# Reading an antibody interface with a PadR domain

The target is the transcription regulator PadR N-terminal domain-containing protein.

Target sequence: MSEYSLKERVQMLTSSLVYGGPMTFEQIKKLDWLKNTSEYGILFYLREAERYEWIKTKCFKGDKPNIYSATAKGRKMADARD

Starting antibody Fv, numbered sequentially along each chain: VH: QVQLQESGPGLVKPSETLSLTCTVSGFSVSSYSWHWVRQAPGKGLEWLGVIFYTGKTNYNTPFTSRLTISVDTSKNQFSLKLSSVTAADTAVYYCARFSNFIFRHWGQGTLVTVSS VL: EIVLTQSPDFQSVTPKEKVTITCRASQSVSYYLHWYQQKPDQSPKLLIKHAKALQSGIPSRFSGSGSGTDFTLTINSLEAEDAATYYCQQSQGNRRTFGQGTKLEIK

The two are predicted to dock like this:
Amino acid sequence: MSEYSLKERVQMLTSSLVYGGPMTFEQIKKLDWLKNTSEYGILFYLREAERYEWIKTKCFKGDKPNIYSATAKGRKMADARD
Amino acid sequence: QVQLQESGPGLVKPSETLSLTCTVSGFSVSSYSWHWVRQAPGKGLEWLGVIFYTGKTNYNTPFTSRLTISVDTSKNQFSLKLSSVTAADTAVYYCARFSNFIFRHWGQGTLVTVSS
Amino acid sequence: EIVLTQSPDFQSVTPKEKVTITCRASQSVSYYLHWYQQKPDQSPKLLIKHAKALQSGIPSRFSGSGSGTDFTLTINSLEAEDAATYYCQQSQGNRRTFGQGTKLEIK
Repeated sequence: MSEYSLKERVQMLTSSLVYGGPMTFEQIKKLDWLKNTSEYGILFYLREAERYEWIKTKCFKGDKPNIYSATAKGRKMADARD
Repeated sequence: QVQLQESGPGLVKPSETLSLTCTVSGFSVSSYSWHWVRQAPGKGLEWLGVIFYTGKTNYNTPFTSRLTISVDTSKNQFSLKLSSVTAADTAVYYCARFSNFIFRHWGQGTLVTVSS
Repeated sequence: EIVLTQSPDFQSVTPKEKVTITCRASQSVSYYLHWYQQKPDQSPKLLIKHAKALQSGIPSRFSGSGSGTDFTLTINSLEAEDAATYYCQQSQGNRRTFGQGTKLEIK
């Protein structure tokens, strides 16, 4: 069981993209607060952040990795108190 | 509106246990993680520990043998117990909500004096 | 353990002057460094989050910069109400630590 709730982790992931800028999945994996989170868990948080419309995913043809970035809604969440 | 309010005795004798309670309004105490931070007179802020929504705790290293943080969901409160206190434990004690990498909500603080 | 060392410990400053406070981390905290203001007998108040993002409601004379290990809080035109103690706080990893504080007084 994660020490933080699912919602808290999705908010933290979104804020990491707000303040750290757009990232690939490999860059997200290297965030220190995620070092003990499985790849499946991280992908789940990304899916949840996308469902909240807090992030967007830019997909490319071929082998180029997806880029995850915060939306305006995600930036508003990161600046809000709750 | 989120509010945190510390309560408990302001005076504790040396060697006894300091016990404080933080009453939370605006959120369910079982839904988030909660912290205790203290500040000795004229000194800086010192993080004591956290209780996570799962009930798991993490304590600052000097306090691991003396500190207990717990939750009472029926009263929407979380608590601090610090055993074997000395004059060095005299401080203002704050409860706080940590969310999204920052301390977003703080109680007003309560002074606890450790004296004979 | 990540130790945050602030400089200076104390500064007496004249209104309207620029004030610079530094925070150095013993190891990288990336951008997970935040600044709080605390006035006497009050709880801390968030000023800057994630090194440089100004918290809503905080005057624009406050700014933050840095990443990794070296961070700066700047007050561009000091006002009397800015007399307070300032703390940096890191949120890298699972422990939360504060700098020792920088006290500003108005001269």

Every structure and every effect on binding described here comes from computation rather than experiment.

## CDR-H3 and the light-chain face

What happens when heavy-chain F98T puts a small polar residue in CDR-H3? The variant is predicted to bind far more weakly than the starting design, which stays the incumbent, the best design so far. The phenylalanine only grazes target Y4 and E8, so its contacts do not explain the loss. The ring may support the loop's shape, but the variant cannot be placed reliably on the target, leaving that uncertain.

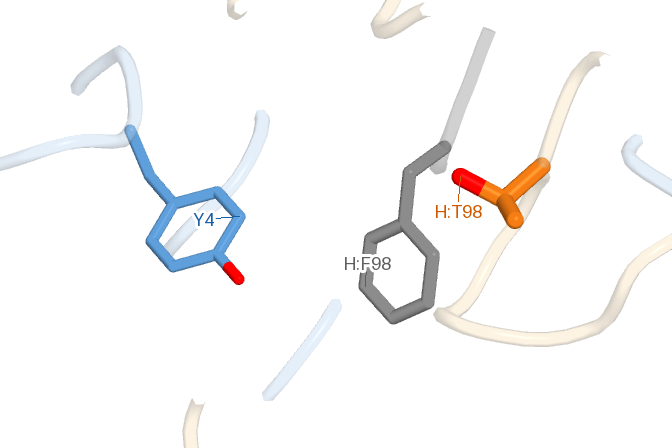
Heavy-chain F98T beside target Y4, with the old side chain in gray, the new one in orange and the target in blue. The close-ups each come from a single predicted structure, whose polar contacts are dashed; the text follows the consensus of the predictions, so the two can differ.

How does a larger ring fare in CDR-L1, with light-chain Y32W? This swap is expected to reduce affinity. Tyrosine hydrogen-bonds to target S16 and W33, whereas tryptophan merely brushes S16, presumably because it cannot put a polar group where the hydroxyl was. The salt bridge from heavy-chain K56 to target E3 also disappears.

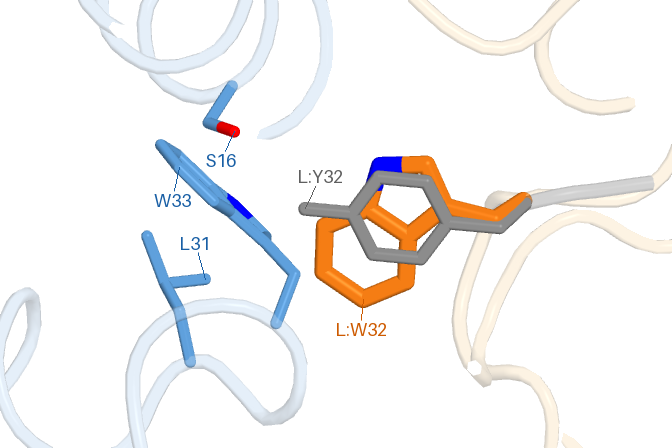
Light-chain Y32W with target S16, L31 and W33.

What if heavy-chain R104G removes a CDR-H3 side chain altogether? Predicted affinity is about the same, and the incumbent stays. Arginine hydrogen-bonds to the backbone of target A80, while glycine makes no lasting contact. That bond seems to contribute little in this design.

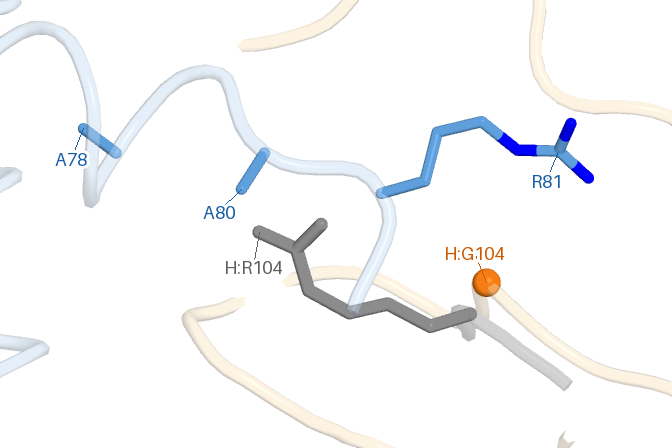
Heavy-chain R104G with target A78, A80 and R81.

What comes of deleting a hydroxyl in CDR-L1, with light-chain Y31F? The result is a large predicted gain, and this variant becomes the incumbent. Tyrosine hydrogen-bonds to the backbone of target S16 and lies against S16, Y19 and G20. Phenylalanine gives up the bond, keeps the packing and also reaches target M23. Elsewhere, heavy-chain H105 gains a hydrogen bond to the backbone of target D82.

A buried hydroxyl must repay the cost of leaving water, so a plain hydrophobic ring may suit this patch near a methionine better.

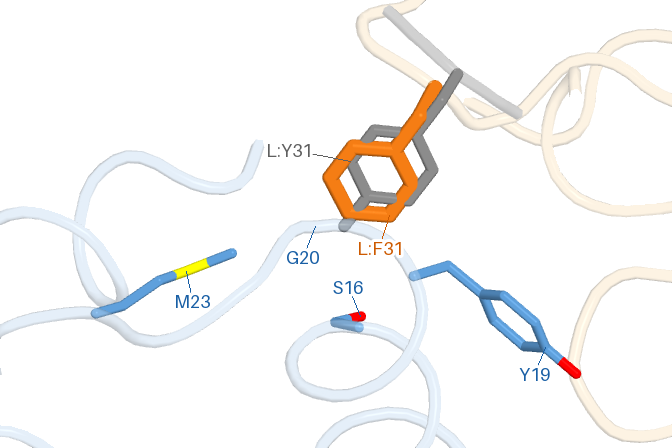
Light-chain Y31F with target S16, Y19, G20 and M23.

How does heavy-chain F98T behave with light-chain F31 in place? It is again expected to be a much weaker binder. Threonine loses the ring's faint contact with target Y4 and E8. Although heavy-chain T54 now meets target E3, heavy-chain R104 and H105 lose their bonds to target D82. Those changes farther along CDR-H3 fit the idea that the ring helps position the loop.

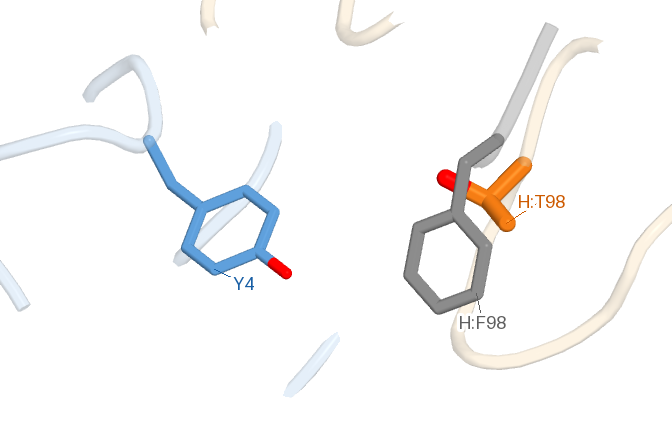
Heavy-chain F98T shown next to target Y4.

What does a framework swap, light-chain K49T, do? It brings a predicted loss. Lysine lies along target Y19 and hydrogen-bonds to the backbone of D79, but the shorter threonine scarcely reaches Y19. Heavy-chain R104 picks up a bond to the backbone of target A78, while it and heavy-chain H105 let go of target D82. Lysine's reach probably matters, even from outside the CDRs.

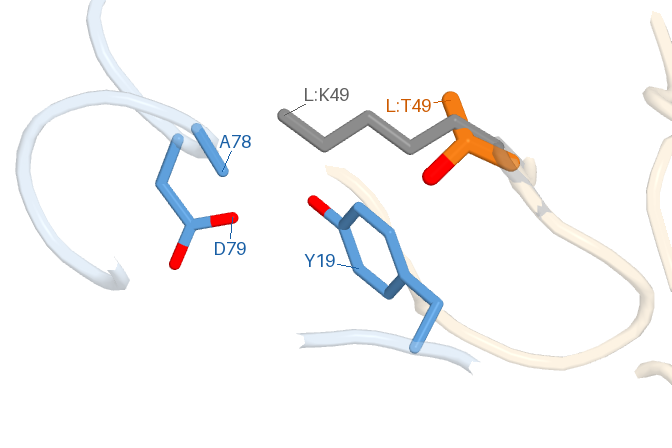
Light-chain K49T with target Y19, A78 and D79.

## The target's C-terminal end and the S16 and W33 patch

What follows when heavy-chain N100K places a long, positive side chain in CDR-H3? The variant is predicted to bind more tightly and becomes the incumbent, carrying light-chain Y31F with it. Asparagine touches target Q11 and hydrogen-bonds to S15. Lysine keeps Q11, rests against target M77 and bonds to the backbone of M77 and A80. Its amine plausibly suits the carbonyls exposed where that helix ends.

The surroundings shift as well. Heavy-chain F27 meets target D82, and heavy-chain R97 bonds to the backbone of target R81 and D82. Heavy-chain R97 and R104 lose their salt bridges to D82, and heavy-chain H105 loses its bond to that residue's backbone.

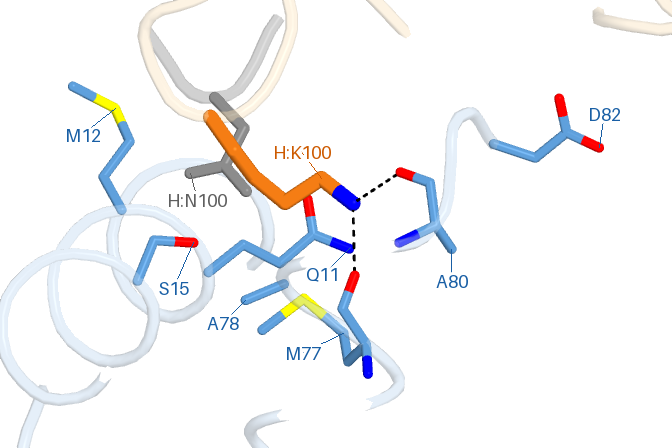
Heavy-chain N100K with target Q11, S15, M77, A80 and nearby residues.

What if light-chain Y32G trims this CDR-L1 position to its backbone? Affinity is expected to fall sharply. In the incumbent, tyrosine hydrogen-bonds to target S16 and W33 and also presses against W33. Glycine has no side chain to do either job, and a new contact between heavy-chain F101 and target S15 apparently cannot compensate.

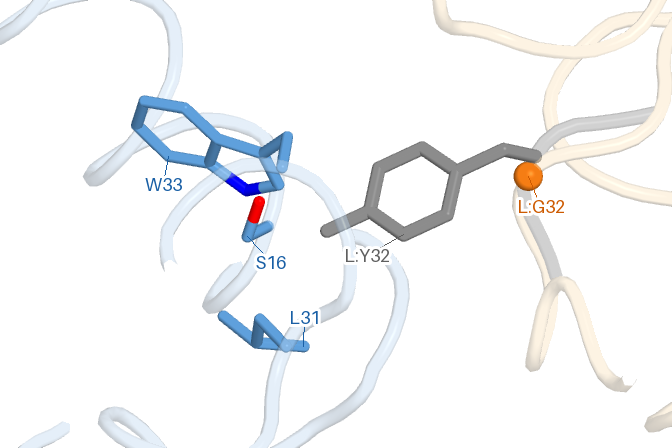
Light-chain Y32G with target S16, L31 and W33.

How does an acidic residue fare there, with light-chain Y32D? This too gives a large predicted loss. Aspartate holds none of tyrosine's contacts with target S16 and W33, though heavy-chain F101 again meets target S15. A carboxylate can accept hydrogen bonds, but this one probably sits too close to its own backbone to reach those partners.

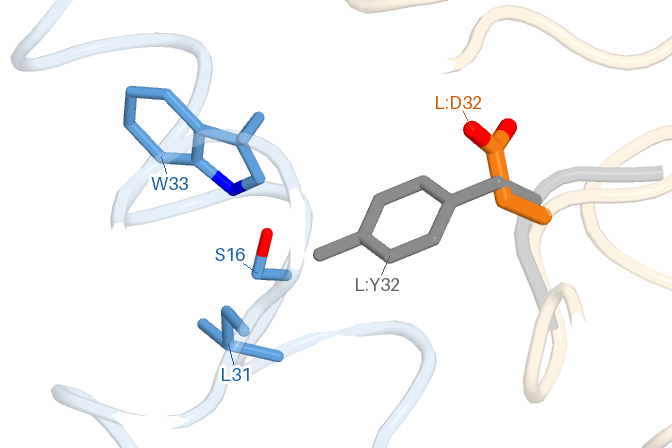
Light-chain Y32D with target S16, L31 and W33.

What does reversing a CDR-H3 charge do, with heavy-chain R104D? The variant is expected to be a weaker binder. The incumbent's arginine bonds to the backbone of target A78 and A80, and engages R81 through packing and its own backbone. Aspartate instead sits near the negative target D82, and heavy-chain F27 and R97 lose contacts with the target's tail. Since glycine was tolerated here, albeit in an earlier design, repulsion may matter more than the missing arginine.

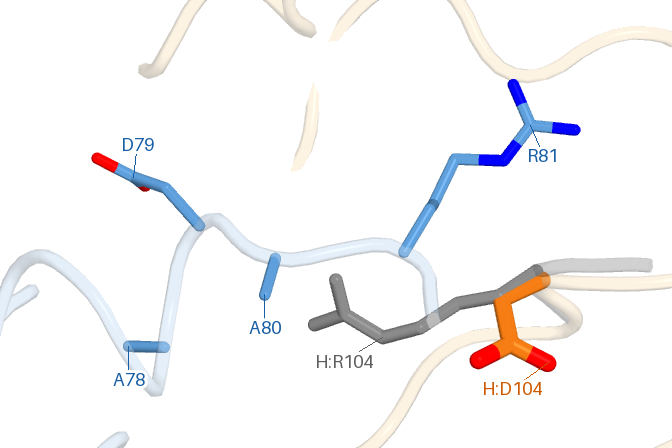
Heavy-chain R104D with target A78, D79, A80 and R81.

## CDR-H2 and the target's N-terminal loop

What happens when heavy-chain Y53S exchanges a ring for a short polar side chain? Predicted binding is essentially unchanged, so the incumbent keeps tyrosine. Its ring lies across target E3, Y4 and S5, whereas serine hydrogen-bonds to E8 and the backbone of S5. Neighboring heavy-chain T54 also touches target E3 and bonds to its backbone. The new contacts seem to offset the lost packing, along with a lost bond from heavy-chain H105 to target D82.

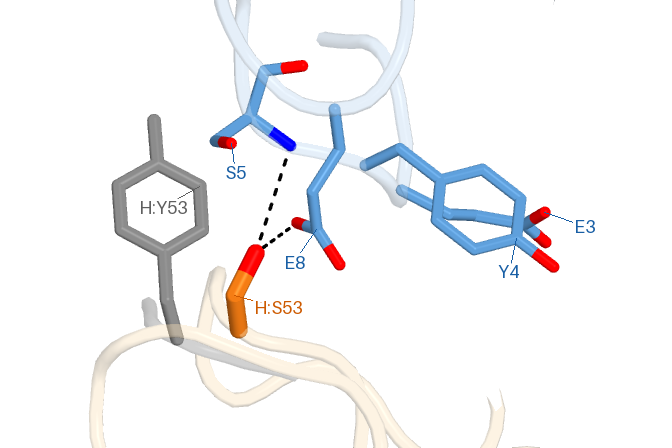
Heavy-chain Y53S with target E3, Y4, S5 and E8.

How does one positive residue compare with another, in heavy-chain K56R? There is no clear predicted gain or loss, and the swap is not kept. Both side chains lie against target E3 and form a salt bridge with it, suggesting that either can supply the charge.

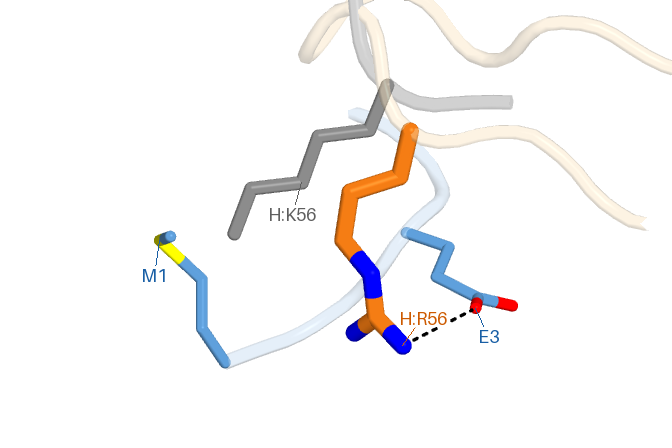
Heavy-chain K56R with target M1 and E3.

What if heavy-chain F52K adds a positive charge to this loop? The swap is expected to reduce affinity greatly. Phenylalanine nestles against target E3 and Y4, while lysine keeps only E3 and forms a salt bridge with it. Light-chain R96 also gains a bridge to E3, as heavy-chain K56 loses its packing there. Salt bridges compete with water, and these apparently cannot repay the loss of the ring against Y4.

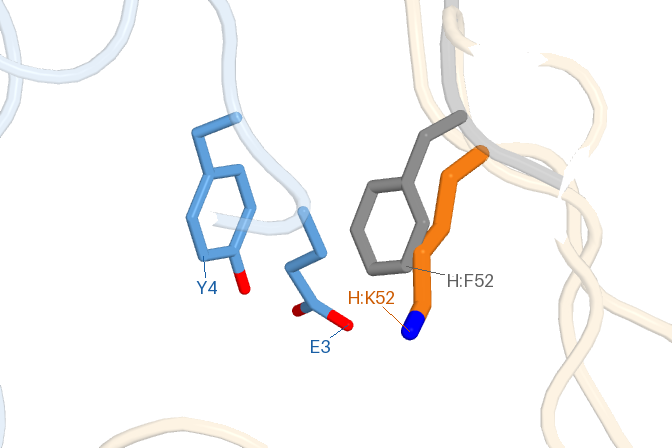
Heavy-chain F52K with target E3 and Y4.

And what about a negative charge, with heavy-chain F52E? This variant is also predicted to bind far more weakly. Glutamate loses target Y4 and, while still touching E3, brings like charges together. Repulsion may contribute, but because both charges fare badly, the missing aromatic ring is the likelier common cause.

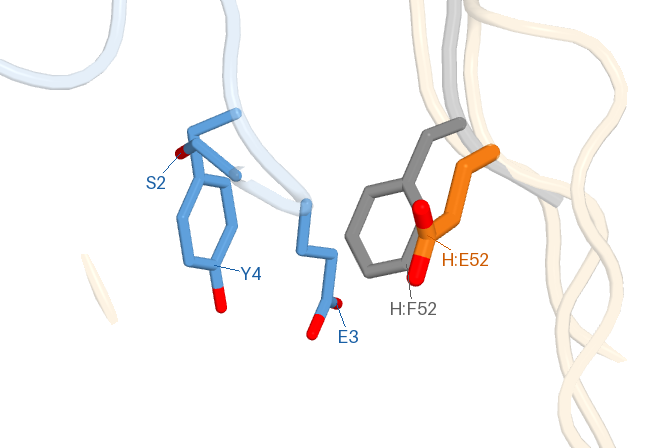
Heavy-chain F52E with target S2, E3 and Y4.

## The target's helical face

How does a branched hydrophobic residue compare with a ring in CDR-H3, with heavy-chain F101I? A large predicted loss follows. Phenylalanine sits against target M12 and W33, and both methionine and tryptophan are good partners for a flat aromatic face. Isoleucine may fit them poorly, but the modelled complex is too uncertain to show its contacts.

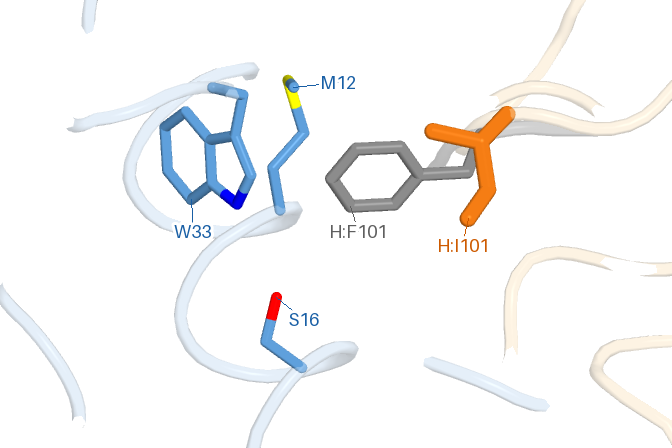
Heavy-chain F101I with target M12, S16 and W33.

What does an aliphatic side chain do in CDR-L1, with light-chain Y32L? It is expected to reduce affinity. Leucine maintains none of tyrosine's contacts with target S16 and W33, and adjacent light-chain F31 loses target M23. The predicted penalty is milder than for glycine or aspartate, as it was with tryptophan, so hydrophobic bulk may do part of tyrosine's job.

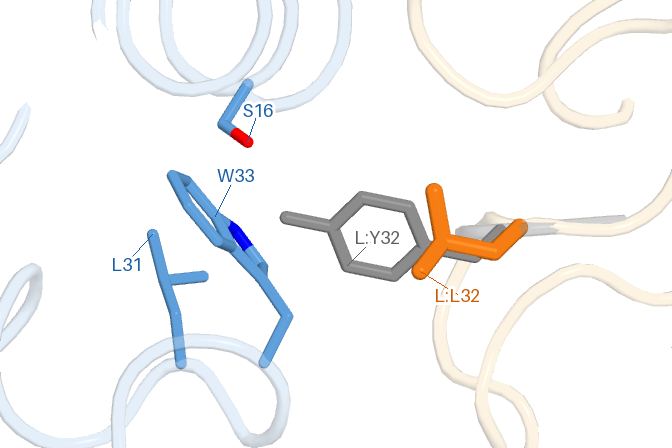
Light-chain Y32L with target S16, L31 and W33.

What if light-chain Q92S shortens a polar residue in CDR-L3? The variant is predicted to bind about as well as the incumbent, which stays. Glutamine rests against target D32, while serine only skims D32 and W33. The glutamine's contact therefore appears dispensable.

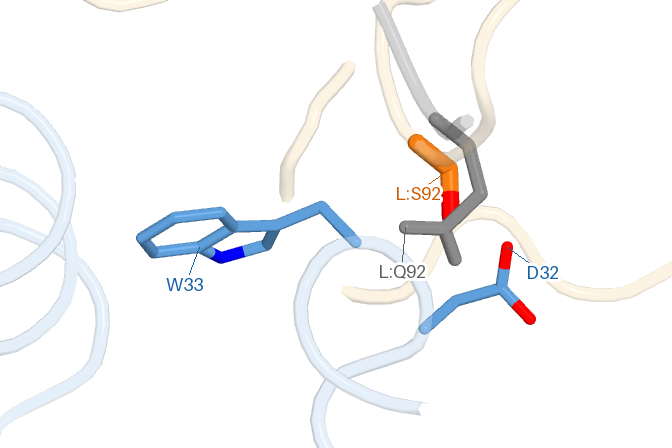
Light-chain Q92S with target D32 and W33.

How does light-chain F31Y fare now that heavy-chain K100 is present? It is predicted to bind more weakly, so phenylalanine stays. Tyrosine regains its hydrogen bond to the backbone of target S16 and still touches Y19 and G20, but loses the packing against S16 and M23. Swaps in both directions thus suggest that close nonpolar packing is worth more here than the hydrogen bond.

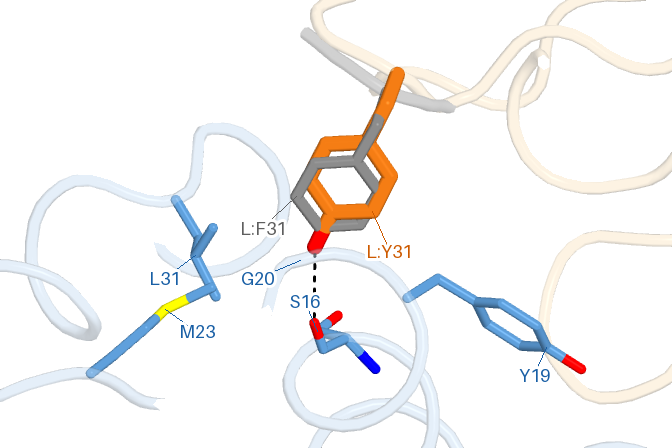
Light-chain F31Y with target S16, Y19, G20, M23 and L31.

## The whole interface

The best design overall carries light-chain Y31F and heavy-chain N100K. It is expected to be a much stronger binder than the starting design, and its interface is modelled with confidence.

Final sequence: VH: QVQLQESGPGLVKPSETLSLTCTVSGFSVSSYSWHWVRQAPGKGLEWLGVIFYTGKTNYNTPFTSRLTISVDTSKNQFSLKLSSVTAADTAVYYCARFSKFIFRHWGQGTLVTVSS VL: EIVLTQSPDFQSVTPKEKVTITCRASQSVSFYLHWYQQKPDQSPKLLIKHAKALQSGIPSRFSGSGSGTDFTLTINSLEAEDAATYYCQQSQGNRRTFGQGTKLEIK

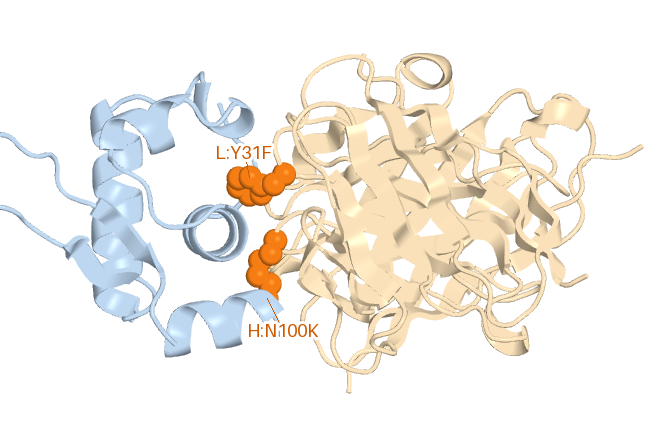
The final complex, with the target in pale blue, the binder in pale orange and the side chains changed by light-chain Y31F and heavy-chain N100K as orange spheres.

Against this target, the predictions favor an interface built on aromatic residues. Light-chain F31 offers a nonpolar ring to target S16, Y19, G20 and M23, while light-chain Y32 brings a ring and a hydroxyl to target S16 and W33. Heavy-chain F101 covers target M12 and W33, heavy-chain F52 covers target E3 and Y4, and heavy-chain F98 meets Y4 and may brace CDR-H3.

Around those rings, the predictions favor long, positive side chains: heavy-chain K100 reaching the backbone of target M77 and A80, and light-chain K49 spanning target Y19 and D79. There is more freedom at heavy-chain Y53 and light-chain Q92, which each tolerate serine, and at heavy-chain K56, which tolerates arginine.

The predictions argue against replacing the key rings with small, aliphatic or charged residues, enlarging light-chain Y32, shortening light-chain K49, or placing an acid near target D82. They also caution against giving up a well-fitted phenylalanine just to gain a hydrogen bond or salt bridge.